# Sequential edits to a two-helix minibinder against a phage protein from *Zhenhengia yiwuensis*

## The starting design and how it sat

The target was a phage protein from *Zhenhengia yiwuensis*; the chain studied may be a single domain of it. Every structure and every effect described here was computed with a structure prediction model, and nothing was measured.

Target sequence: MSMKYFITLDEEFNIGMLLESPYEPEGDYIEVSYEEYIQARQYAKFNPETRVFTETLKLEPIVSPHEKMTEGIKNSVETTSEDTLTAMELHMDTNTKVETSQSDVLLLMEMFVMLDEKLNQLLKPKQA

The binder was a 63-residue minibinder made of two helices joined by a short loop. Helix 1 holds the residues up to about L27, and helix 2 those from about I40 onward.

Starting design: SSEEISAKILEIARNMRVISALIDEVLEDDGPSEDKEEEIAEILRMYSTLIGKIRELFEMLAQ

In silico complex, binder last:
């Protein structure tokens, strides 16, 4: 199975999605080499004509509007999030030797919870 | 290695930002739900890819 590597760019050449796939994706994806894909993880911009990366990427937390939920909806979202976080915590405990990565993993866990909360809001059936 | 783990973390965070922005766009859109259904399906596919990448990260951390 031969994997191909893709990124998206906006009009200012900011790098968006990174995707590894054996198939050509639909949309505005640009195929890149494996070496370019690894660099794309660490940089904010890529010029597709010169194929040069610029501006080191800084990891930023996802900021979403905090909404008060009714108790029933809150419990459903919390159960899903807790199962996910429990799995992440179990993996994190087994990797206590990698201290530098622990704070970054905690940040990812926080970002994932916020993203999951947004996704649940998106998937709510009808409103009234 | 630590550098490979950090690079994977940045990759995951970048994808989370894109998915989050797409969700925000759909949540703010008061337009007809037919257009939203295609956008939601794409978001769900991206979310599935993201879960796989998170799983890969934790496999790297577990070695």
């Amino acid at each position: 199975m031969s994997m191909k590597y893709f990124i998206t760019l906006d009009e200012e050449f900011n790098i968006g999605m990174l995707l590894e796939s054996p198939y050509e994706p639909e949309g505005d994806y640009i195929e890149v080499s494996y070496e370019e894909y690894i660099q794309a993880r660490q940089y904010a911009k890529f010029n597709p004509e010169t194929r040069v990366f610029t501006e080191t990427l800084k990891l930023e937390p996802i900021v979403s509007p905090h909404e008060k939920m009714t108790e029933g909806i809150k419990n459903s979202v919390e159960t899903t999030s807790e199962d996910t976080l429990t799995a992440m915590e179990l993996h994190m405990d087994t990797n206590t030797k990698v201290e530098t990565s622990q704070s970054d993993v905690l940040l990812l866990m926080e970002m994932f919870v916020m993203l999951d909360e947004k996704l649940n809001q998106l998937l709510k059936p009808k409103q009234a | 290695s630590s550098e490979e783990i950090s690079a994977k973390i940045l990759e995951i965070a970048r994808n989370m930002r894109v998915i989050s922005a797409l969700i925000d766009e759909v949540l703010e859109d008061d337009g007809p739900s037919e257009d939203k259904e295609e956008e939601i399906a794409e978001i769900l596919r991206m979310y599935s890819t993201l879960i796989g990448k998170i799983r890969e990260l934790f496999e790297m951390l577990a070695q």

The starting design had no reliable predicted placement on the target, so none of its side chains could be assigned a partner. It served as the first current lead. Each later design was built on, and compared with, the current lead of its moment.

## R17→L/L44→V/F58→I

This design changed R17 in helix 1 and L44 and F58 in helix 2 of the binder. What the old residues touched was unknown, as the current lead had no trustworthy pose. With that lead as the baseline, the three edits together were predicted to keep affinity for the target about level. The new design had no dependable pose either, so the contacts offer no explanation. The lead was unchanged.

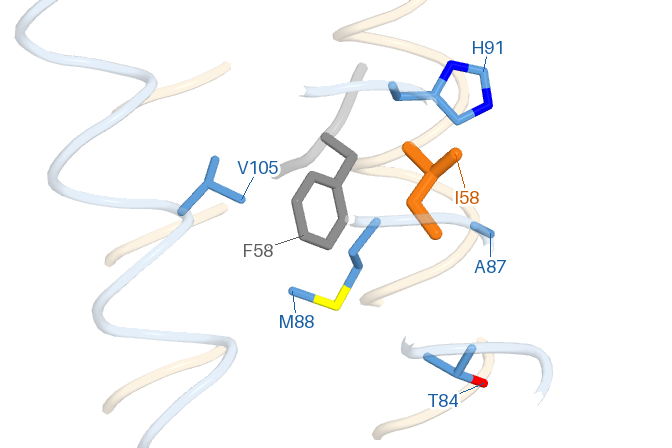
Close-up of F58→I, with the old side chain in gray, the new one in orange and the target's T84, A87, M88, H91 and V105 in blue. The close-ups each come from a single predicted structure, whose polar contacts are dashed; the description keeps to bonds found in a majority of the models.

## R17→L/S20→Y/L57→Y

R17→L was tried again, now beside S20→Y in helix 1 and L57→Y in helix 2. The old contacts were again undefined. These edits were predicted to leave affinity for the target much as it was. Two added aromatic rings and a lost positive charge did not produce a placement that could be trusted, and the result cannot be traced to any contact. The lead stayed in place.

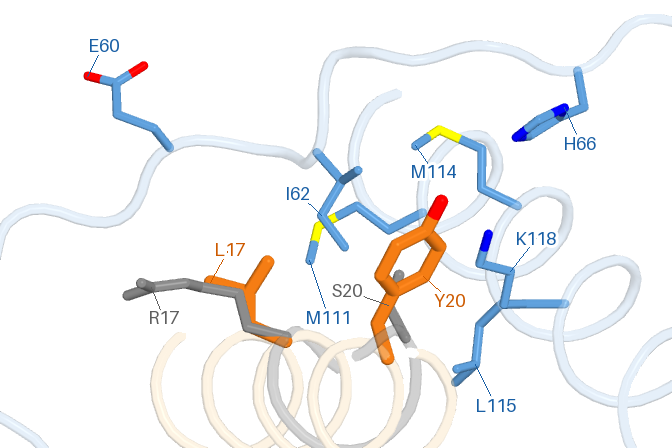
Close-up of S20→Y and R17→L, with the target's E60, I62, H66, M111, M114, L115 and K118.

## M16→Q/I43→V/A62→L

Here the binder's M16 in helix 1 became polar, I43 in helix 2 became slightly smaller, and A62 near the end of helix 2 became larger. No old contact could be named. Predicted binding was flat against the current lead. The pose remained uncertain, so nothing can be said about what each side chain did, and the starting sequence was kept.

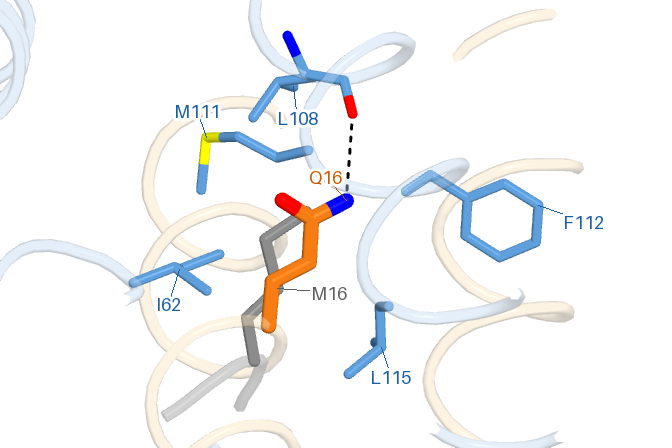
Close-up of M16→Q, with the target's I62, L108, M111, F112 and L115.

## L10→N/Y47→R

This design replaced L10 in helix 1 with asparagine and Y47 in helix 2 with arginine. The old contacts of both were still unknown. Measured against the current lead, the pair was predicted to raise affinity for the target, and the design became the new lead.

It also gave the first confident pose. The binder's N10 hydrogen-bonded to the target's T8. R47 formed a salt bridge with D116, hydrogen-bonded to T80, S81 and the backbone of V77, and packed against V77. A likely reason is that arginine's positive charge suits the acidic D116, though the two edits were not separated.

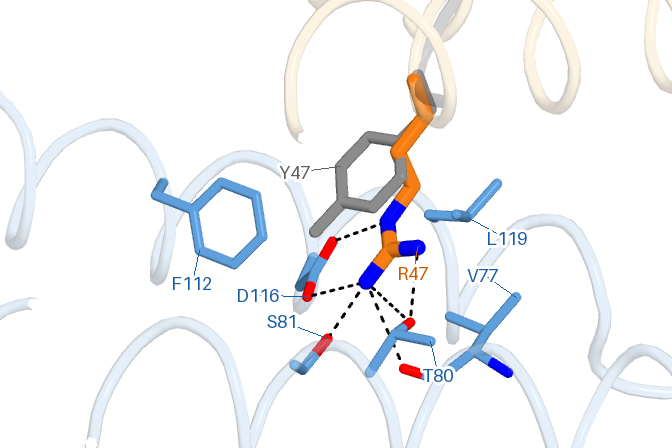
Close-up of Y47→R, with the old binder laid onto the new pose and the target's V77, T80, S81, F112, D116 and L119.

## R17→I/L27→M/A62→I

In the lead, the binder's R17 hydrogen-bonded to the backbone of the target's I15, A40 and Y43 and packed against I15 and L18. L27, at the end of helix 1, packed on Q121 and L122, while A62 had no steady partner. Changing them to isoleucine, methionine and isoleucine was predicted to weaken affinity for the target.

The confident pose was lost, so no new contacts can be listed. Isoleucine can neither carry charge nor hydrogen-bond through its side chain, which may have cost the anchoring at R17, but the other edits could have contributed. The lead was retained.

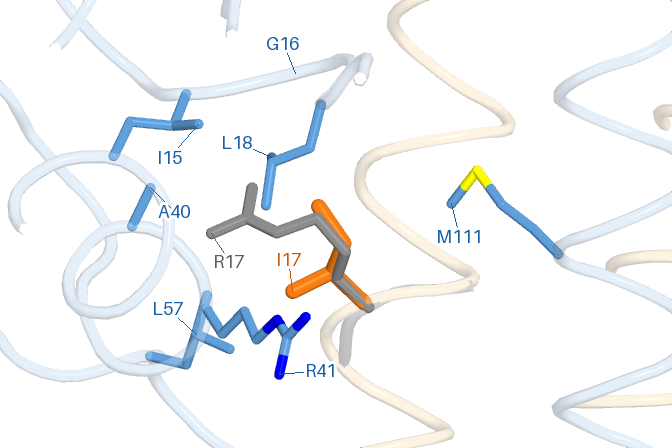
Close-up of R17→I, laid onto the earlier design's pose, with the target's I15, G16, L18, A40, R41, L57 and M111.

## A7→G/A13→Y/M16→E

All three edits lay in helix 1. The binder's A7 had no steady contact, A13 packed on the target's G16, M17 and M111, and M16 packed on L108, M111 and F112. Predicted binding went up against the current lead, and all three edits were carried forward.

The pose shifted. Y13 now packed on L59, L107, L108 and M111, and E16 kept its neighbors while adding L115. G7 came only lightly near R41 and Q42. Elsewhere, N10 exchanged its bond to T8 for one to the backbone of R41 and packed on L57, E11 packed on L18, and R17 let go of I15. The larger aromatic ring at position 13 probably covered more of the greasy surface. Why glutamate was tolerated among hydrophobic residues is not clear from the contacts.

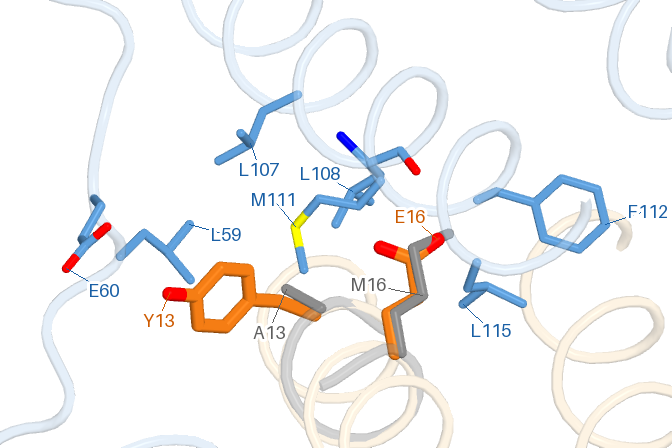
Close-up of A13→Y and M16→E, with the old binder laid onto the new pose and the target's L59, E60, L107, L108, M111, F112 and L115.

## S2→W/V26→A/I54→K

The binder's S2, near the start of helix 1, had no steady contact. V26 packed on the target's L122, and I54 in helix 2 packed on M109 and F112. With the current lead as the baseline, these edits were predicted to keep affinity for the target about where it was, and the lead stood.

W2 found K97 and V98, and A26 still reached L122. K54 held F112 but left M109, and the neighboring F58 lost A87, M88 and V105. The tryptophan's new packing may have offset these losses, though the bundle does not prove it.

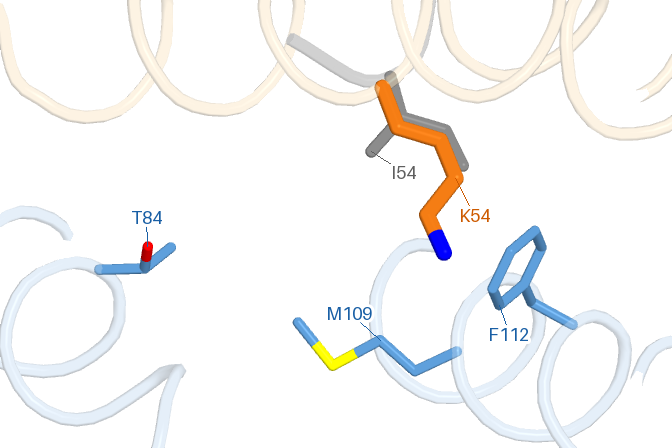
Close-up of I54→K, with the target's T84, M109 and F112.

## R14→K/V18→S/I40→T

The binder's R14 packed on the target's I15, G16, L18 and L57 and hydrogen-bonded to the backbone of A40 and Y43. V18 packed on G16 and M17, and I40, at the start of helix 2, packed on L122. The three edits were predicted to improve affinity for the target by a large margin, and all were carried forward.

K14 kept both backbone bonds and its packing on L18 and L57. S18 still packed on G16 and M17 and now also hydrogen-bonded to their backbone. T40 only grazed L122 and L123. E11 gained packing on R41 and T49 on M17, while R17 lost M111. The serine hydroxyl, absent from valine, is a plausible source of part of the gain.

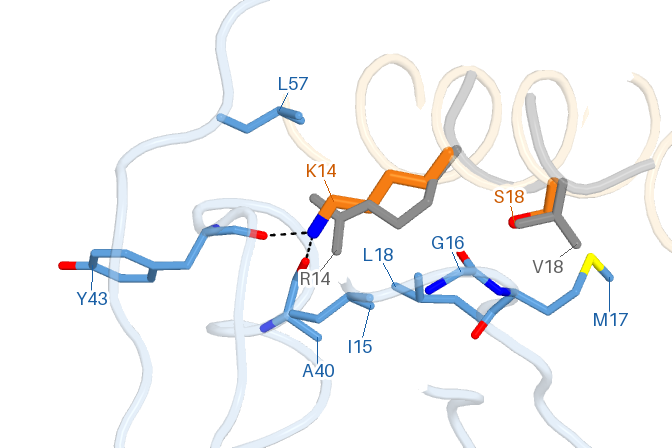
Close-up of R14→K and V18→S, with the target's I15, G16, M17, L18, A40, Y43 and L57.

## K14→N/L57→Y

K14 was the residue just described, bonded to the backbone of the target's A40 and Y43. The binder's L57 in helix 2 had only slight contact with V105 and L108. Against the current lead, predicted binding was far down, so neither edit was kept.

N14 still packed on L18 and L57 but lost both backbone bonds, and Y57 packed on V105. The backbones of E4 and G7 picked up bonds to R41, and R17 regained the backbone of I15, but N10 no longer packed on R41, nor Y13 on L108. Asparagine is shorter than lysine and uncharged, which probably explains the lost bonds. The share due to L57→Y is unknown.

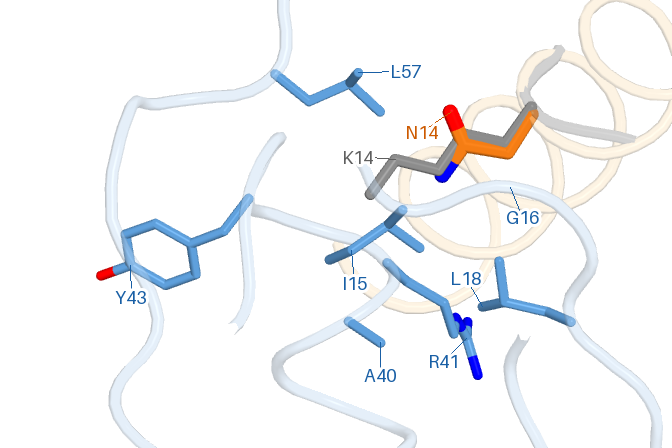
Close-up of K14→N, with the target's I15, G16, L18, A40, R41, Y43 and L57.

## I5→H/N10→F/M46→R

The binder's I5 sat loosely by the target's S101. N10 hydrogen-bonded to the backbone of R41 and packed on R41 and L57, and M46 in helix 2 packed on M17. Relative to the current lead, the three edits were predicted to lower affinity for the target severely, and the lead was unchanged.

No reliable pose remained. Phenylalanine's side chain cannot form the hydrogen bond that N10 made, which is one probable cause among three untested ones.

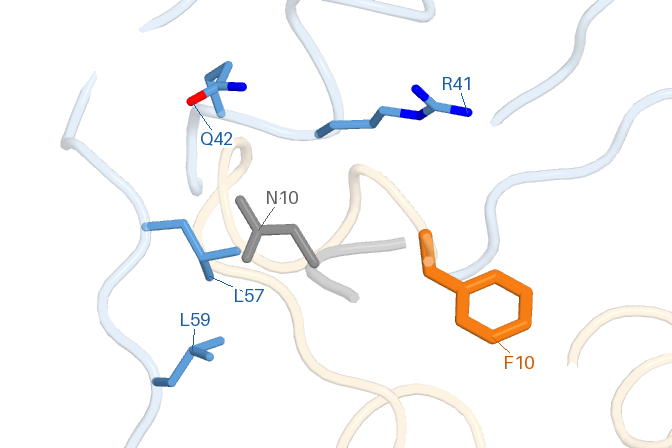
Close-up of N10→F, laid onto the earlier design's pose, with the target's R41, Q42, L57 and L59.

## E11→Y/K14→R/L27→H

The binder's E11 packed on the target's L18, Y37 and R41, hydrogen-bonded to Y37 and formed a salt bridge with R41, despite lying near the like-charged E20. K14 and L27 had the contacts already given. Together these edits were predicted to weaken affinity for the target drastically, and none was adopted.

The placement became unreliable. Tyrosine lacks the negative charge that paired with R41, a likely contributor, but the design does not show which edit mattered most.

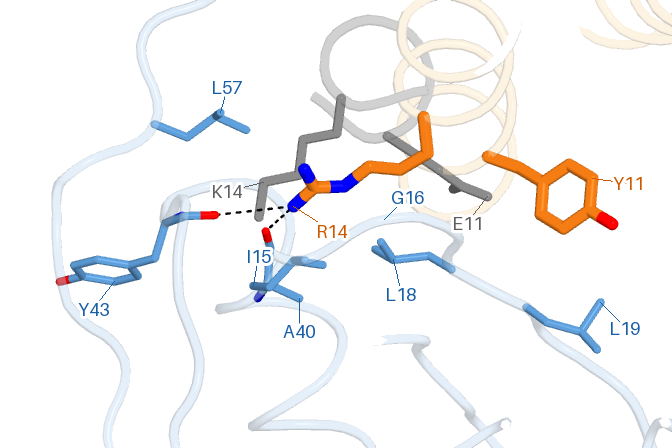
Close-up of K14→R and E11→Y, with the target's I15, G16, L18, L19, A40, Y43 and L57.

## N15→L/L27→V/R45→H

The binder's N15 packed on the target's M17 and hydrogen-bonded to the backbone of L18. L27 packed on Q121 and L122, and R45 in helix 2 formed a salt bridge with E26. Predicted binding was far below that of the current lead, which therefore remained.

Again no confident pose survived. Leucine's side chain cannot replace the hydrogen bond made by N15, a probable but not isolated cause.

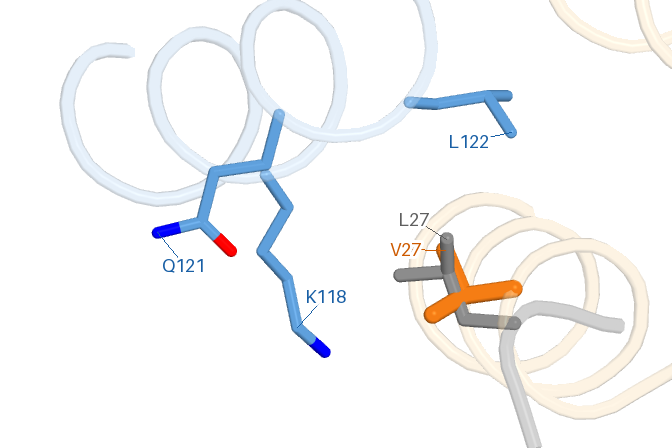
Close-up of L27→V, with the target's K118, Q121 and L122.

## Y13→K/E42→R/R55→L

The binder's Y13 packed on the target's L57, L59, L107, L108 and M111 and hydrogen-bonded to the backbone of E60. E42 was only loosely near E26 and Y29, and R55 formed a salt bridge with D83. Compared with the current lead, the design was predicted to lose a great deal of affinity for the target, and the lead was kept.

The pose shifted. K13 paired with D104 but packed only on L107 and L108, R42 had no steady contact, and L55 merely neared A87. N10 also left R41, while E37 reached H66 and L44 reached I73. Lysine has no aromatic ring to fill the greasy site, which may explain part of the loss.

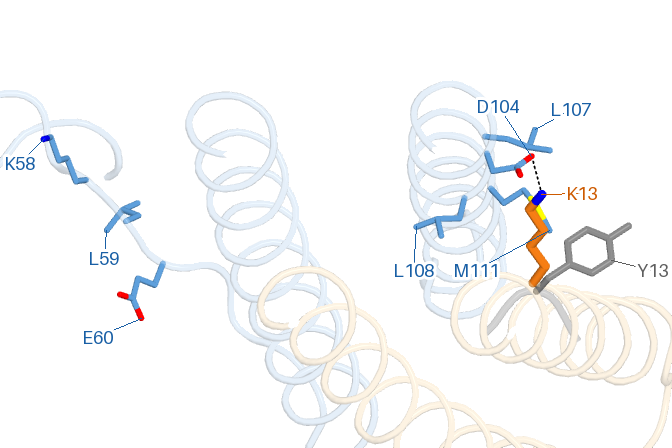
Close-up of Y13→K, with the target's K58, L59, E60, D104, L107, L108 and M111.

## E16→M/L27→M/R47→Q

The binder's E16 packed on the target's L108, M111, F112 and L115, L27 on Q121 and L122, and R47 formed its salt bridge with D116. These edits were predicted to weaken affinity for the target, and the lead did not change.

M16 lost only L115, and M27 kept both partners. Q47 packed on L119 instead of pairing with D116. Y13, I23 and D24 lost packing on L108, L115 and K118 respectively, while L44 gained L119 and I54 gained T84. Glutamine is neutral, so the missing charge pair is a reasonable suspect.

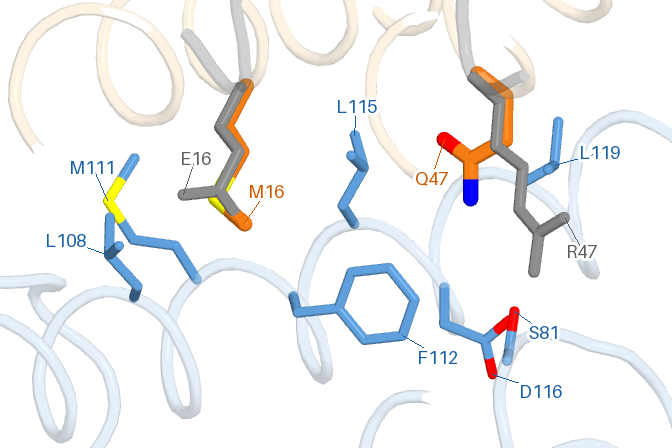
Close-up of E16→M and R47→Q, with the target's S81, L108, M111, F112, L115, D116 and L119.

## K14→R/K53→L

K14 retained its backbone bonds to the target's A40 and Y43, and the binder's K53 in helix 2 hydrogen-bonded to Y37. Predicted binding fell far below the current lead, and both edits were dropped.

R14 packed only on L18, and L53 had no steady contact. E11 lost L18, while R17 gained M111 and L44 gained L119. Leucine cannot hydrogen-bond to Y37 through its side chain, a likely part of the cost. The loss at position 14 is harder to explain, since arginine had made the same backbone bonds in an earlier lead.

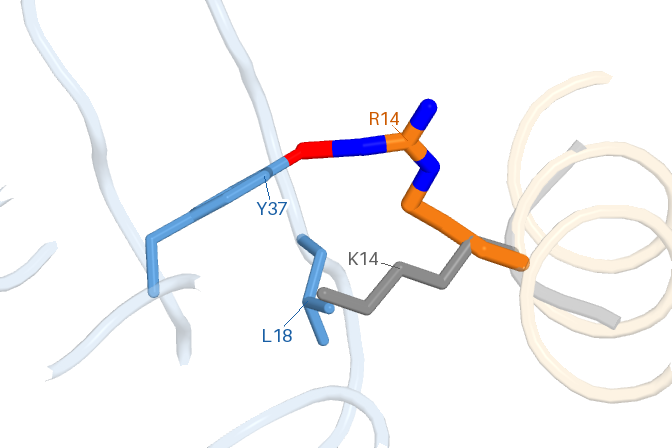
Close-up of K14→R, with the old binder laid onto the new pose and the target's L18 and Y37.

## I9→V/K14→G/I43→T

The binder's I9 packed on the target's D104 and L108, K14 held its usual place, and I43 in helix 2 packed on L119. With the current lead as the baseline, the edits were predicted to lower affinity for the target heavily, so the lead stood.

The confident pose disappeared. Glycine has no side chain with which to replace K14's bonds or packing, the likeliest single reason, though I9 and I43 were also trimmed or made polar.

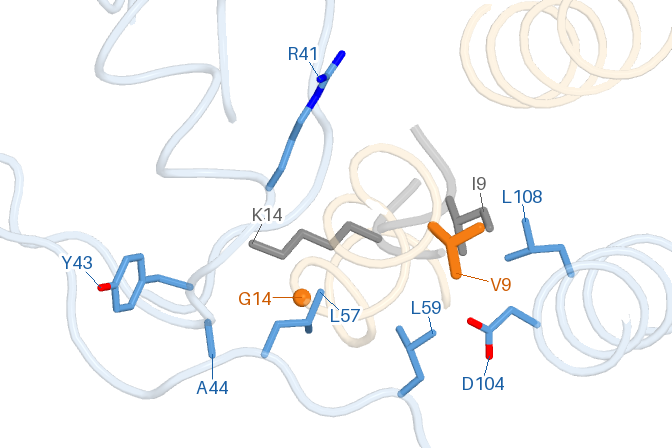
Close-up of K14→G and I9→V, laid onto the earlier design's pose, with the target's R41, Y43, A44, L57, L59, D104 and L108.

## The overall best design

The best design overall was the one that introduced R14→K/V18→S/I40→T, on top of L10→N/Y47→R and A7→G/A13→Y/M16→E. It was predicted to bind far better than the starting design, with a confident interface.

Final design: SSEEISGKINEIYKNERSISALIDEVLEDDGPSEDKEEETAEILRMRSTLIGKIRELFEMLAQ

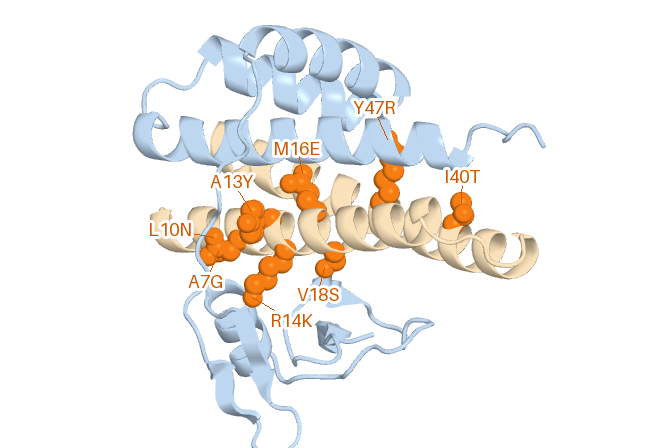
The whole final complex, with the target in pale blue, the binder in pale orange and the side chains that differ from the start as orange spheres.

## What this target wants from a binder

The predictions favor a helix 1 with two kinds of contact. One is greasy: I9, I12, Y13, I19, I23 and L27 lie along the target's L107, L108, L115, L119 and L122. An aromatic residue at 13 is favored over alanine or lysine, though always in bundles. Every replacement of L27 came in a design predicted to be worse, without being isolated. Glutamate at 16 is also favored over methionine, for reasons the contacts leave open.

The other is polar. N10, K14, N15 and S18 hydrogen-bond to the target's backbone around G16 to L18 and A40 to Y43, while E11 pairs with R41. Small or medium polar side chains are favored at 10, 15 and 18, an acid at 11 and lysine at 14, where asparagine, arginine and glycine all accompanied large predicted losses.

On helix 2, positive charges appear to suit the target's acids: R45 with E26, R47 with D116 and R55 with D83. K53 adds a bond to Y37, and F58 packs among A87, M88, H91, V105 and M109, although its one replacement was tried before any confident pose existed.

The predictions advise against greasy residues in place of these polar anchors, and against neutral ones where an arginine faces an acid. Since no edit was tested alone, each preference remains a hypothesis to check one residue at a time.